Mutating a nanobody against the cell wall assembly regulator SMI1 of Bradyrhizobium

The target is the cell wall assembly regulator SMI1 from Bradyrhizobium, of which the chain shown may be a single domain: MVVFERTKSPLSELDIKRVENRLGIRLPHDLREHYLRHNGGIPHPQFFPKDGDAYEVRKFLPMNIEGRIGMTFEDAYVSMVDQTPEDPEGYIPFANDPSGDMFLYSVRPESFGNIMFISHEDYKDPDRYIVFLAPTLEQFINSLTELPEGL
The binder is a nanobody, numbered sequentially along the chain, and its starting sequence was: QVQLVESGGGLAKPGGSLRLSCVATGTIFSILAMGWYRQAPGKDRELVAEILGGGGIIYADSVKGRFTISRDDAKNAVYLQMSDLKSEDTAVYYCNILDLVSPRYLGNFPDYWGQGTRVTVSS

Folding the sequences together gives this model.
């Protein structure tokens, strides 16, 4: 069972709609339902195992936060769109790792709903550099583990 | 215009099976997701099952292991095989399709709903 610690102020349906309008997007159903339950937060356990390695989730990005307290969902989305010259609206960042690299929700038709990972340095051509992690957000979260021994 | 026609509902006994079908007609650009929702009397509409464009499948916890969703892209159809039916499955079942209507603004996801098909489970 994954638990989220240090979540931010709970979001209402209206809060999420305001974020969607500000960004010009609509959250997919499962991502929206997740944020209704958890605004940001640090998952425990926090490592996604893949191919003998592990991707650490530092935190889910909170929405609708006033003040300057780390990376928000809105900041991450705008930053990726600004740095992606072609078809910039195909991926929604929702979590980061300790290096500031991003976990993405794909809204591309052919990969809709898939969870991906990308280095923030590769936003110029995300379709080339994304790494597939899981077919759904639920499977991504349910696959989180403690850090494997020896890593 | 997109029209969704559900069928396959009806009366079943506990432990029985039903198969729901939904066929979409009209101008469809790119289906992002197809699924089933249900609404019991006096309750909010809830997700039952959904197939995402990337191949992922989501089930509500209450139906996992009993219901199976599938699609037929040639017919623009989505199906729900319901097995081991329980009285709490009694509801109107609605088909939903999320369609991409504008390639330039991939965040614009209009959805379409069917009229619903009633499922009643009683002994």
């Amino acid at each position: 069972m994954v638990v989220f610690e240090r979540t931010k102020s709970p979001l209402s349906e209206l809060d999420i709609k305001r974020v969607e309008n500000r960004l010009g997007i609509r959250l997919p159903h499962d991502l929206r339902e997740h944020y209704l339950r958890h605004n940001g937060g640090i998952p425990h356990p926090q490592f996604f195992p893949k191919d003998g390695d592990a991707y650490e989730v530092r935190k889910f990005l909170p929405m609708n936060i006033e003040g300057r307290i780390g990376m928000t969902f809105e900041d991450a989305y705008v930053s990726m769109v600004d740095q992606t010259p072609e078809d910039p609206e195909g991926y929604i960042p929702f979590a980061n790792d300790p290096s500031g690299d991003m976990f993405l929700y794909s809204v591309r038709p052919e990969s809709f709903g898939n969870i991906m990972f990308i280095s923030h340095e590769d936003y110029k051509d995300p379709d080339r550099y994304i790494v597939f992690l899981a077919p759904t957000l639920e499977q991504f979260i349910n696959s989180l583990t403690e850090l494997p021994e020896g890593l | 215009q997109v029209q969704l026609v559900e069928s396959g509902g009806g009366l079943a006994k506990p432990g029985g099976s039903l198969r729901l079908s939904c066929v979409a007609t009209g101008t469809i650009f790119s289906i992002l997701a197809m699924g089933w929702y249900r609404q019991a009397p006096g309750k909010d509409r809830e997700l039952v099952a959904e197939i995402l464009g990337g191949g992922g499948i989501i089930y509500a916890d209450s139906v996992k292991g009993r219901f199976t969703i599938s699609r037929d892209d040639a017919k623009n159809a989505v199906y729900l095989q319901m097995s081991d039916l329980k009285s709490e499955d009694t509801a109107v079942y609605y088909c939903n399709i999320l369609d991409l209507v504008s390639p330039r603004y991939l965040g614009n996801f209009p959805d379409y709903w069917g009229q619903g098909t009633r499922v009643t489970v009683s002994s």
The structures, and the effect of each sequence change, were computed with a structure prediction model, not measured in an experiment.

Round 1 combined G53S in CDR2 with L106Y in CDR3. The pair is predicted to stabilize the complex, and both mutations were carried into the template. Gly53 had only grazed the target's Pro109, Glu110 and Phe112, whereas the side chain of Ser53 hydrogen-bonds to the backbone of Pro109. Leu106 had made faint contact with the target's Glu89, Gly90 and Arg108, and Tyr106 packs against Glu89 and Pro109. A likely reason is that both new side chains bring polar groups to a partly polar surface, and Tyr adds an aromatic ring. The two were not tested apart, so neither can claim the gain.

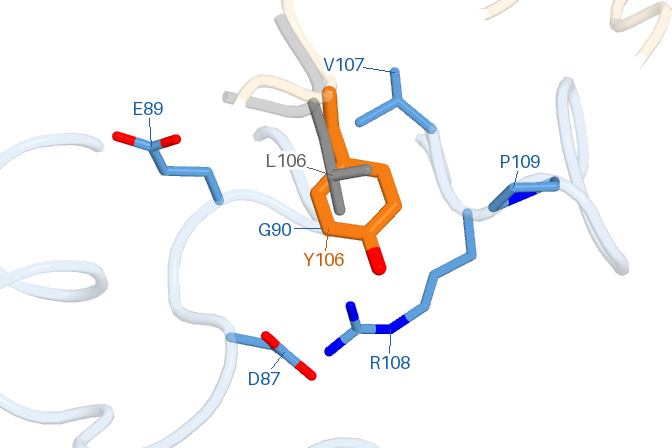
L106Y in CDR3, with the old side chain in gray, the new one in orange and target residues Asp87, Glu89, Gly90, Val107, Arg108 and Pro109 in blue. In every panel, a dashed line is a polar contact in that particular model; some don't hold up in repeat predictions, and the text doesn't count them.

Round 2 tried S30R in CDR1 together with G107F in CDR3. This pair is predicted to destabilize the complex strongly, and the template was kept. Ser30 touched the target's Pro109 only lightly, but Gly107 shared a backbone-to-backbone hydrogen bond with the target's Arg26. With both mutations the model no longer settled on a reliable placement. Perhaps a bulky Phe could not fit where Gly had let the two backbones come close, though S30R may have contributed.

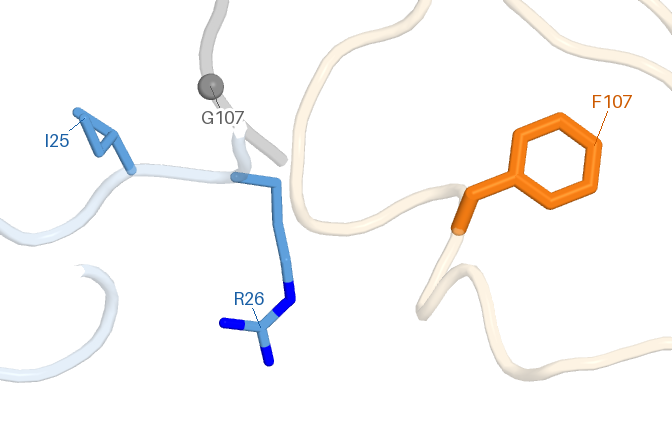
G107F in CDR3, laid onto the earlier design's pose, with target residues Ile25 and Arg26.

Round 3 returned to the same two positions with S30W and G107W. The modelled interaction became weaker, though by less than in the round before, and the template did not change. Trp30 gained packing against the target's Pro109, and Trp107 packed against Gly24. The backbone hydrogen bond between residue 107 and the target's Arg26, however, was gone. Its loss may have outweighed the added aromatic contact, but the pair leaves the separate effects unknown.

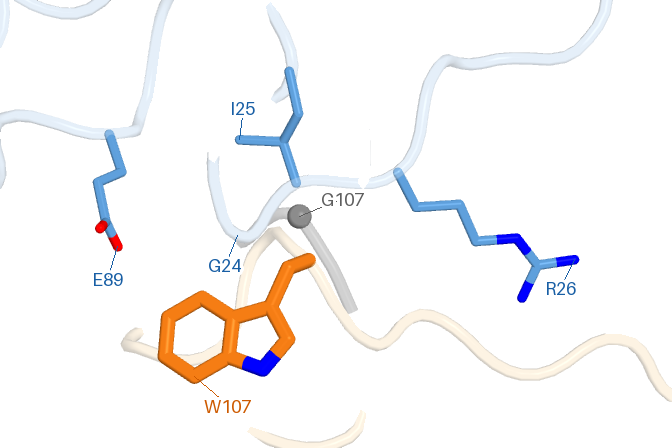
G107W in CDR3, with target residues Gly24, Ile25, Arg26 and Glu89.

Round 4 introduced two prolines, L52P in CDR2 and D111P in CDR3. The change is computed to be highly unfavorable, so the template stood. Leu52 had packed its hydrophobic side chain against the target's Phe112, while Asp111 only brushed His29. No dependable pose came out for the double mutant. Proline is smaller than Leu and stiffens the backbone, which may have cost the contact with Phe112, but D111P could share the blame.

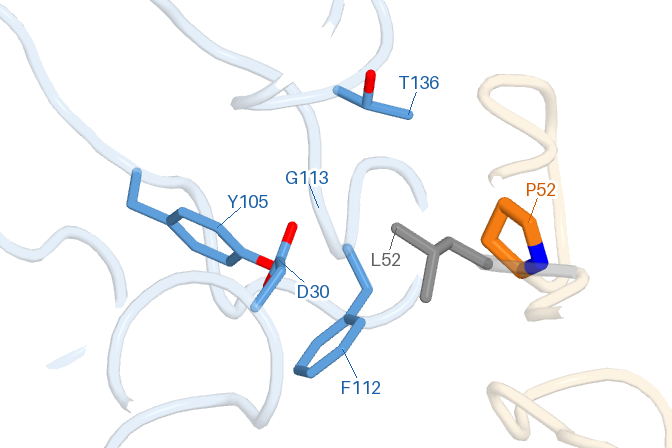
L52P in CDR2, laid onto the earlier design's pose, with target residues Asp30, Tyr105, Phe112, Gly113 and Thr136.

Round 5 made one mutation, I58F, in CDR2. Predicted binding was greatly reduced, and Ile58 was retained. Ile58 had packed against the target's Asp30; Phe58 lost that packing and came only marginally near Glu138. The larger, flat aromatic ring probably suits this spot poorly, with acidic target residues close by.

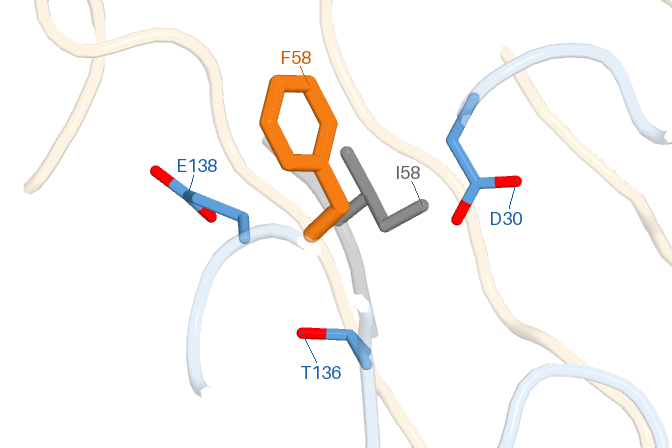
I58F in CDR2, with target residues Asp30, Thr136 and Glu138.

Round 6 paired two basic residues in CDR3, Y106K and D111R. The double mutant is expected to be a much weaker binder, and the template was left alone. Tyr106 had packed against the target's Glu89 and Pro109, and Asp111 had a slight contact with His29. The model gave no trustworthy arrangement for the new pair. A positive charge near Glu89 might look attractive, yet Lys lacks the aromatic ring of Tyr, which may matter more here. D111R clouds that reading.

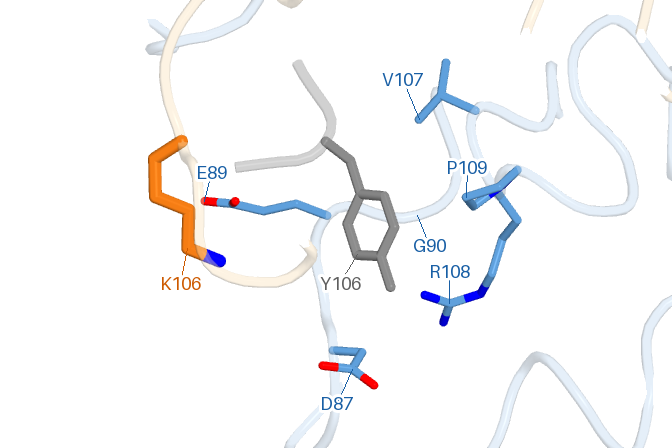
Y106K in CDR3, laid onto the earlier design's pose, with target residues Asp87, Glu89, Gly90, Val107, Arg108 and Pro109.

Round 7 changed a single CDR3 residue, R104Y. It is predicted to destabilize the complex by a wide margin, and Arg104 stayed. In the template Arg104 had no lasting contact with the target, and with Tyr104 the pose itself became unreliable. The contacts therefore do not explain the result. The mutation does remove a positive charge, but whether that is the cause cannot be told.

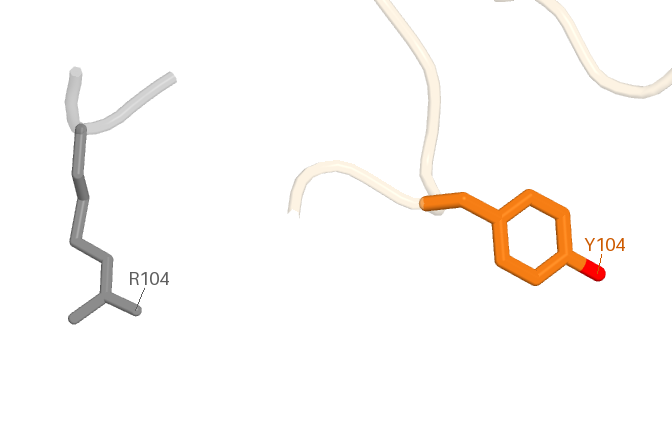
R104Y in CDR3, laid onto the earlier design's pose, where no target residue lies close enough to be drawn.

Round 8 trimmed two CDR2 side chains, with L52V and I57V. The modelled interaction became far weaker, and neither mutation was kept. Leu52 packed against the target's Phe112, and Ile57 made slight contact with Thr136. Val is hydrophobic too, but shorter, so it may fill the space beside Phe112 less well. The model was unsure of the whole arrangement, and the pair does not show which change did the harm.

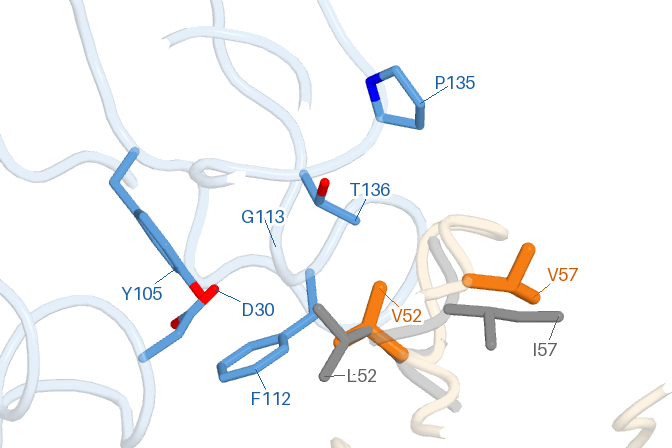
L52V and I57V in CDR2, with target residues Asp30, Tyr105, Phe112, Gly113, Pro135 and Thr136.

Round 9 came back to CDR2 with I58W alone. The mutation is computed to be very unfavorable, and the template kept Ile58. The packing of Ile58 against the target's Asp30 was not replaced by any contact the model could place with confidence. Like Phe, Trp is large and aromatic, and size is a plausible reason that both did badly at this position.

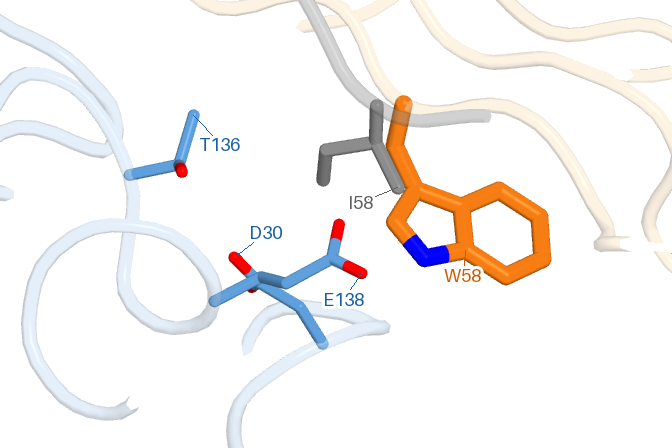
I58W in CDR2, with target residues Asp30, Thr136 and Glu138.

Round 10 joined I58N in CDR2 with Y105Q in CDR3. Predicted binding was improved, and both mutations entered the template. Asn58 gave up the packing against the target's Asp30 but hydrogen-bonded to Thr136 and packed against Thr136 and Glu138. Residue 105 made only glancing contact before and after, moving from Glu89 to Arg26. The pose also shifted: the salt bridge from Lys64 to the target's Glu138 was lost, while the backbone of Ile57 gained a hydrogen bond to Gln139. A small polar side chain plausibly suits this polar patch, but Y105Q and the shift may also have helped.

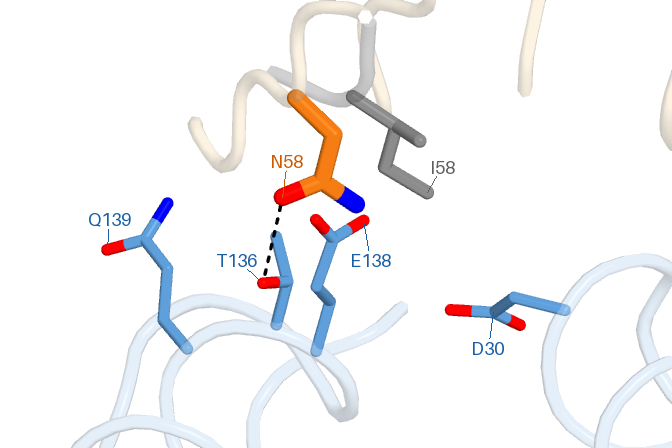
I58N in CDR2, with target residues Asp30, Thr136, Glu138 and Gln139.

Round 11 made one mutation in CDR1, F29N. The new design is expected to be a stronger binder, and it became the template. Neither Phe29 nor Asn29 held a steady contact with the target, so the benefit must be indirect. The pose moved again: Ser30 now packed against the target's Pro109, Leu47 against His29, and Asn58 exchanged its hydrogen bond to Thr136 for one to Asp30. Binder Glu50 also moved away from Glu138, a residue of like charge. The contacts do not show how residue 29 brought this about.

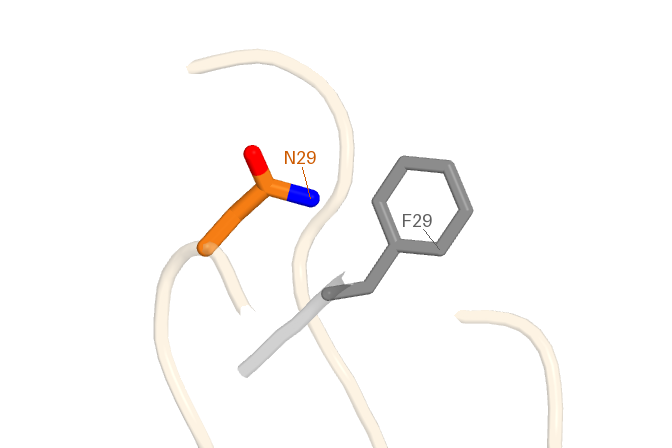
F29N in CDR1, where no target residue lies close enough to be drawn.

Round 12 combined G56E in CDR2 with Y106P in CDR3. This is predicted to destabilize the complex severely, and the template was retained. By now Tyr106 hydrogen-bonded to the target's Asp87 and packed against Asp87, Glu89, Gly90, Val107 and Arg108, while Gly56 just met Pro135 and Thr136. No credible pose was found for the double mutant. Pro has neither the ring nor the hydroxyl of Tyr, a probable reason for much of the loss, though G56E was not tested separately.

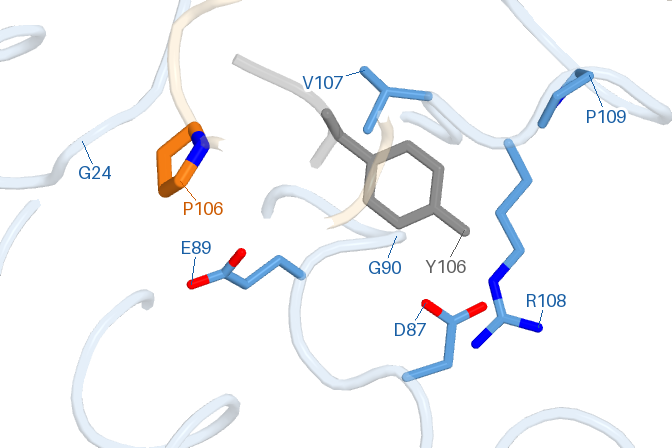
Y106P in CDR3, laid onto the earlier design's pose, with target residues Gly24, Asp87, Glu89, Gly90, Val107, Arg108 and Pro109.

Round 13 enlarged two residues, L32F in CDR1 and G54V in CDR2. The modelled interaction was drastically weakened, and the template remained in place. Leu32 packed against the target's Pro109 and Phe112. The backbone of Gly54 hydrogen-bonded to the backbone of Phe112 and also to Asn114. The model could not position the variant reliably. The added bulk may have crowded a close contact, but the two mutations cannot be separated.

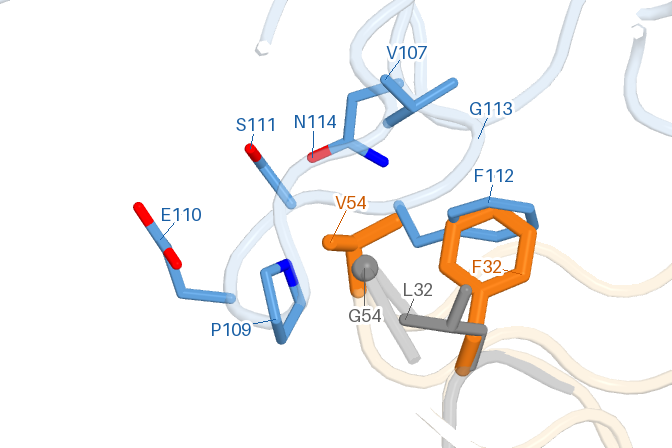
L32F in CDR1 and G54V in CDR2, laid onto the earlier design's pose, with target residues Val107, Pro109, Glu110, Ser111, Phe112, Gly113 and Asn114.

Round 14 tested Y59E, at the end of CDR2. Predicted binding was essentially unchanged, and the template kept Tyr59. Both Tyr59 and Glu59 lay at the margin of the target's Glu138, and the packing of Leu47 against His29 disappeared. So slight a contact probably explains why even a new negative charge mattered little.

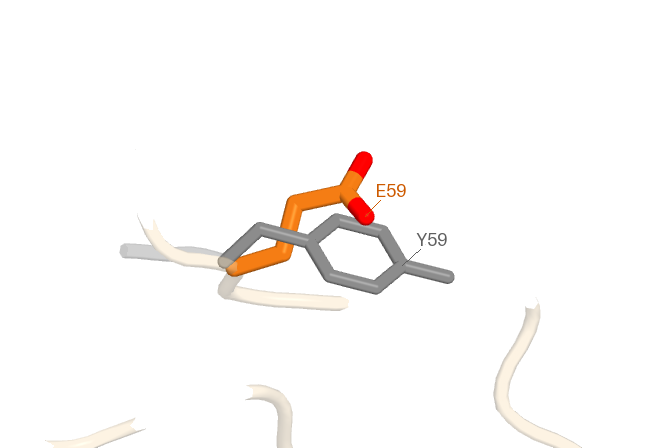
Y59E in CDR2, where no target residue lies close enough to be drawn.

Round 15 placed L52V beside S53E in CDR2. The pair is computed to be strongly unfavorable, and the template was not altered. Leu52 packed against the target's Phe112, and the side chain of Ser53 hydrogen-bonded to the backbone of Pro109. The variant had no convincing pose. Glu is larger than Ser and charged, so it may not fit in Ser's place, but the shorter Val52 could be equally responsible.

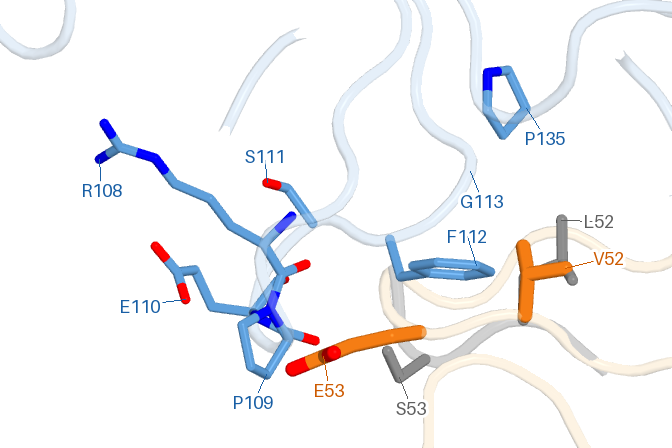
L52V and S53E in CDR2, laid onto the earlier design's pose, with target residues Arg108, Pro109, Glu110, Ser111, Phe112, Gly113 and Pro135.

The best design overall was therefore the one from round 11, which carries G53S, L106Y, I58N, Y105Q and F29N and is predicted to bind far better than the start: QVQLVESGGGLAKPGGSLRLSCVATGTINSILAMGWYRQAPGKDRELVAEILSGGGINYADSVKGRFTISRDDAKNAVYLQMSDLKSEDTAVYYCNILDLVSPRQYGNFPDYWGQGTRVTVSS

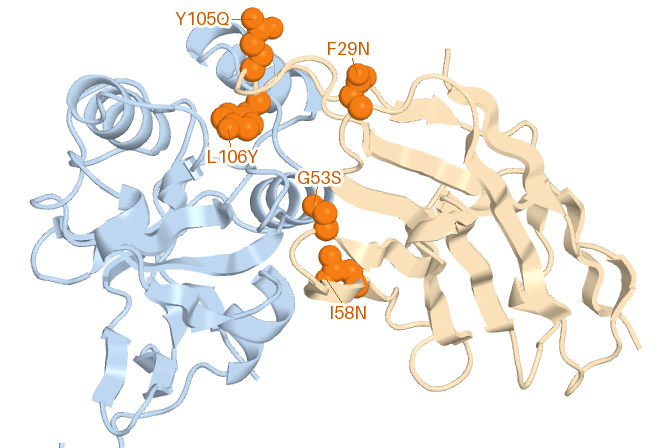
The whole final complex, with the target in pale blue, the binder in pale orange and the side chains that differ from the start as orange spheres.

Taken together, the predictions favor a binder that meets this target with a hydrophobic center and polar or charged surroundings. At the center, Leu32 and Leu52 pack against the target's Phe112, and Leu32 also reaches Pro109. Leu is the safest choice at 52: Val and Pro both went with large predicted losses, though always beside a second mutation. Position 53 favors a small polar residue such as Ser. Positions 54 and 107 appear to need Gly, whose backbone can come close to the target; bulkier residues there went with weaker predictions, again only in pairs.

Position 106 favors Tyr, which offers both a ring and a hydroxyl to the stretch around Asp87 and Arg108. Leu, Lys and Pro all fared worse, each in a paired change. Position 58 favors a small polar Asn over Ile, while Phe and Trp, each tested alone, should be avoided. Arg104 is best kept; in the final model it packs against Asp87.

Charge deserves care, because the target presents Asp30, Asp87, Glu89 and Glu138. Lys64 pairs well with Glu138, and Asp111 with the target's Arg26. The binder's own Glu50 and Asp61 sit near Asp30 and Glu138, where like charges are expected to repel, and no replacement was tried at either. Finally, Asn29 shows that a residue without steady contact can still shift the predicted pose for the better, while position 59 seems tolerant.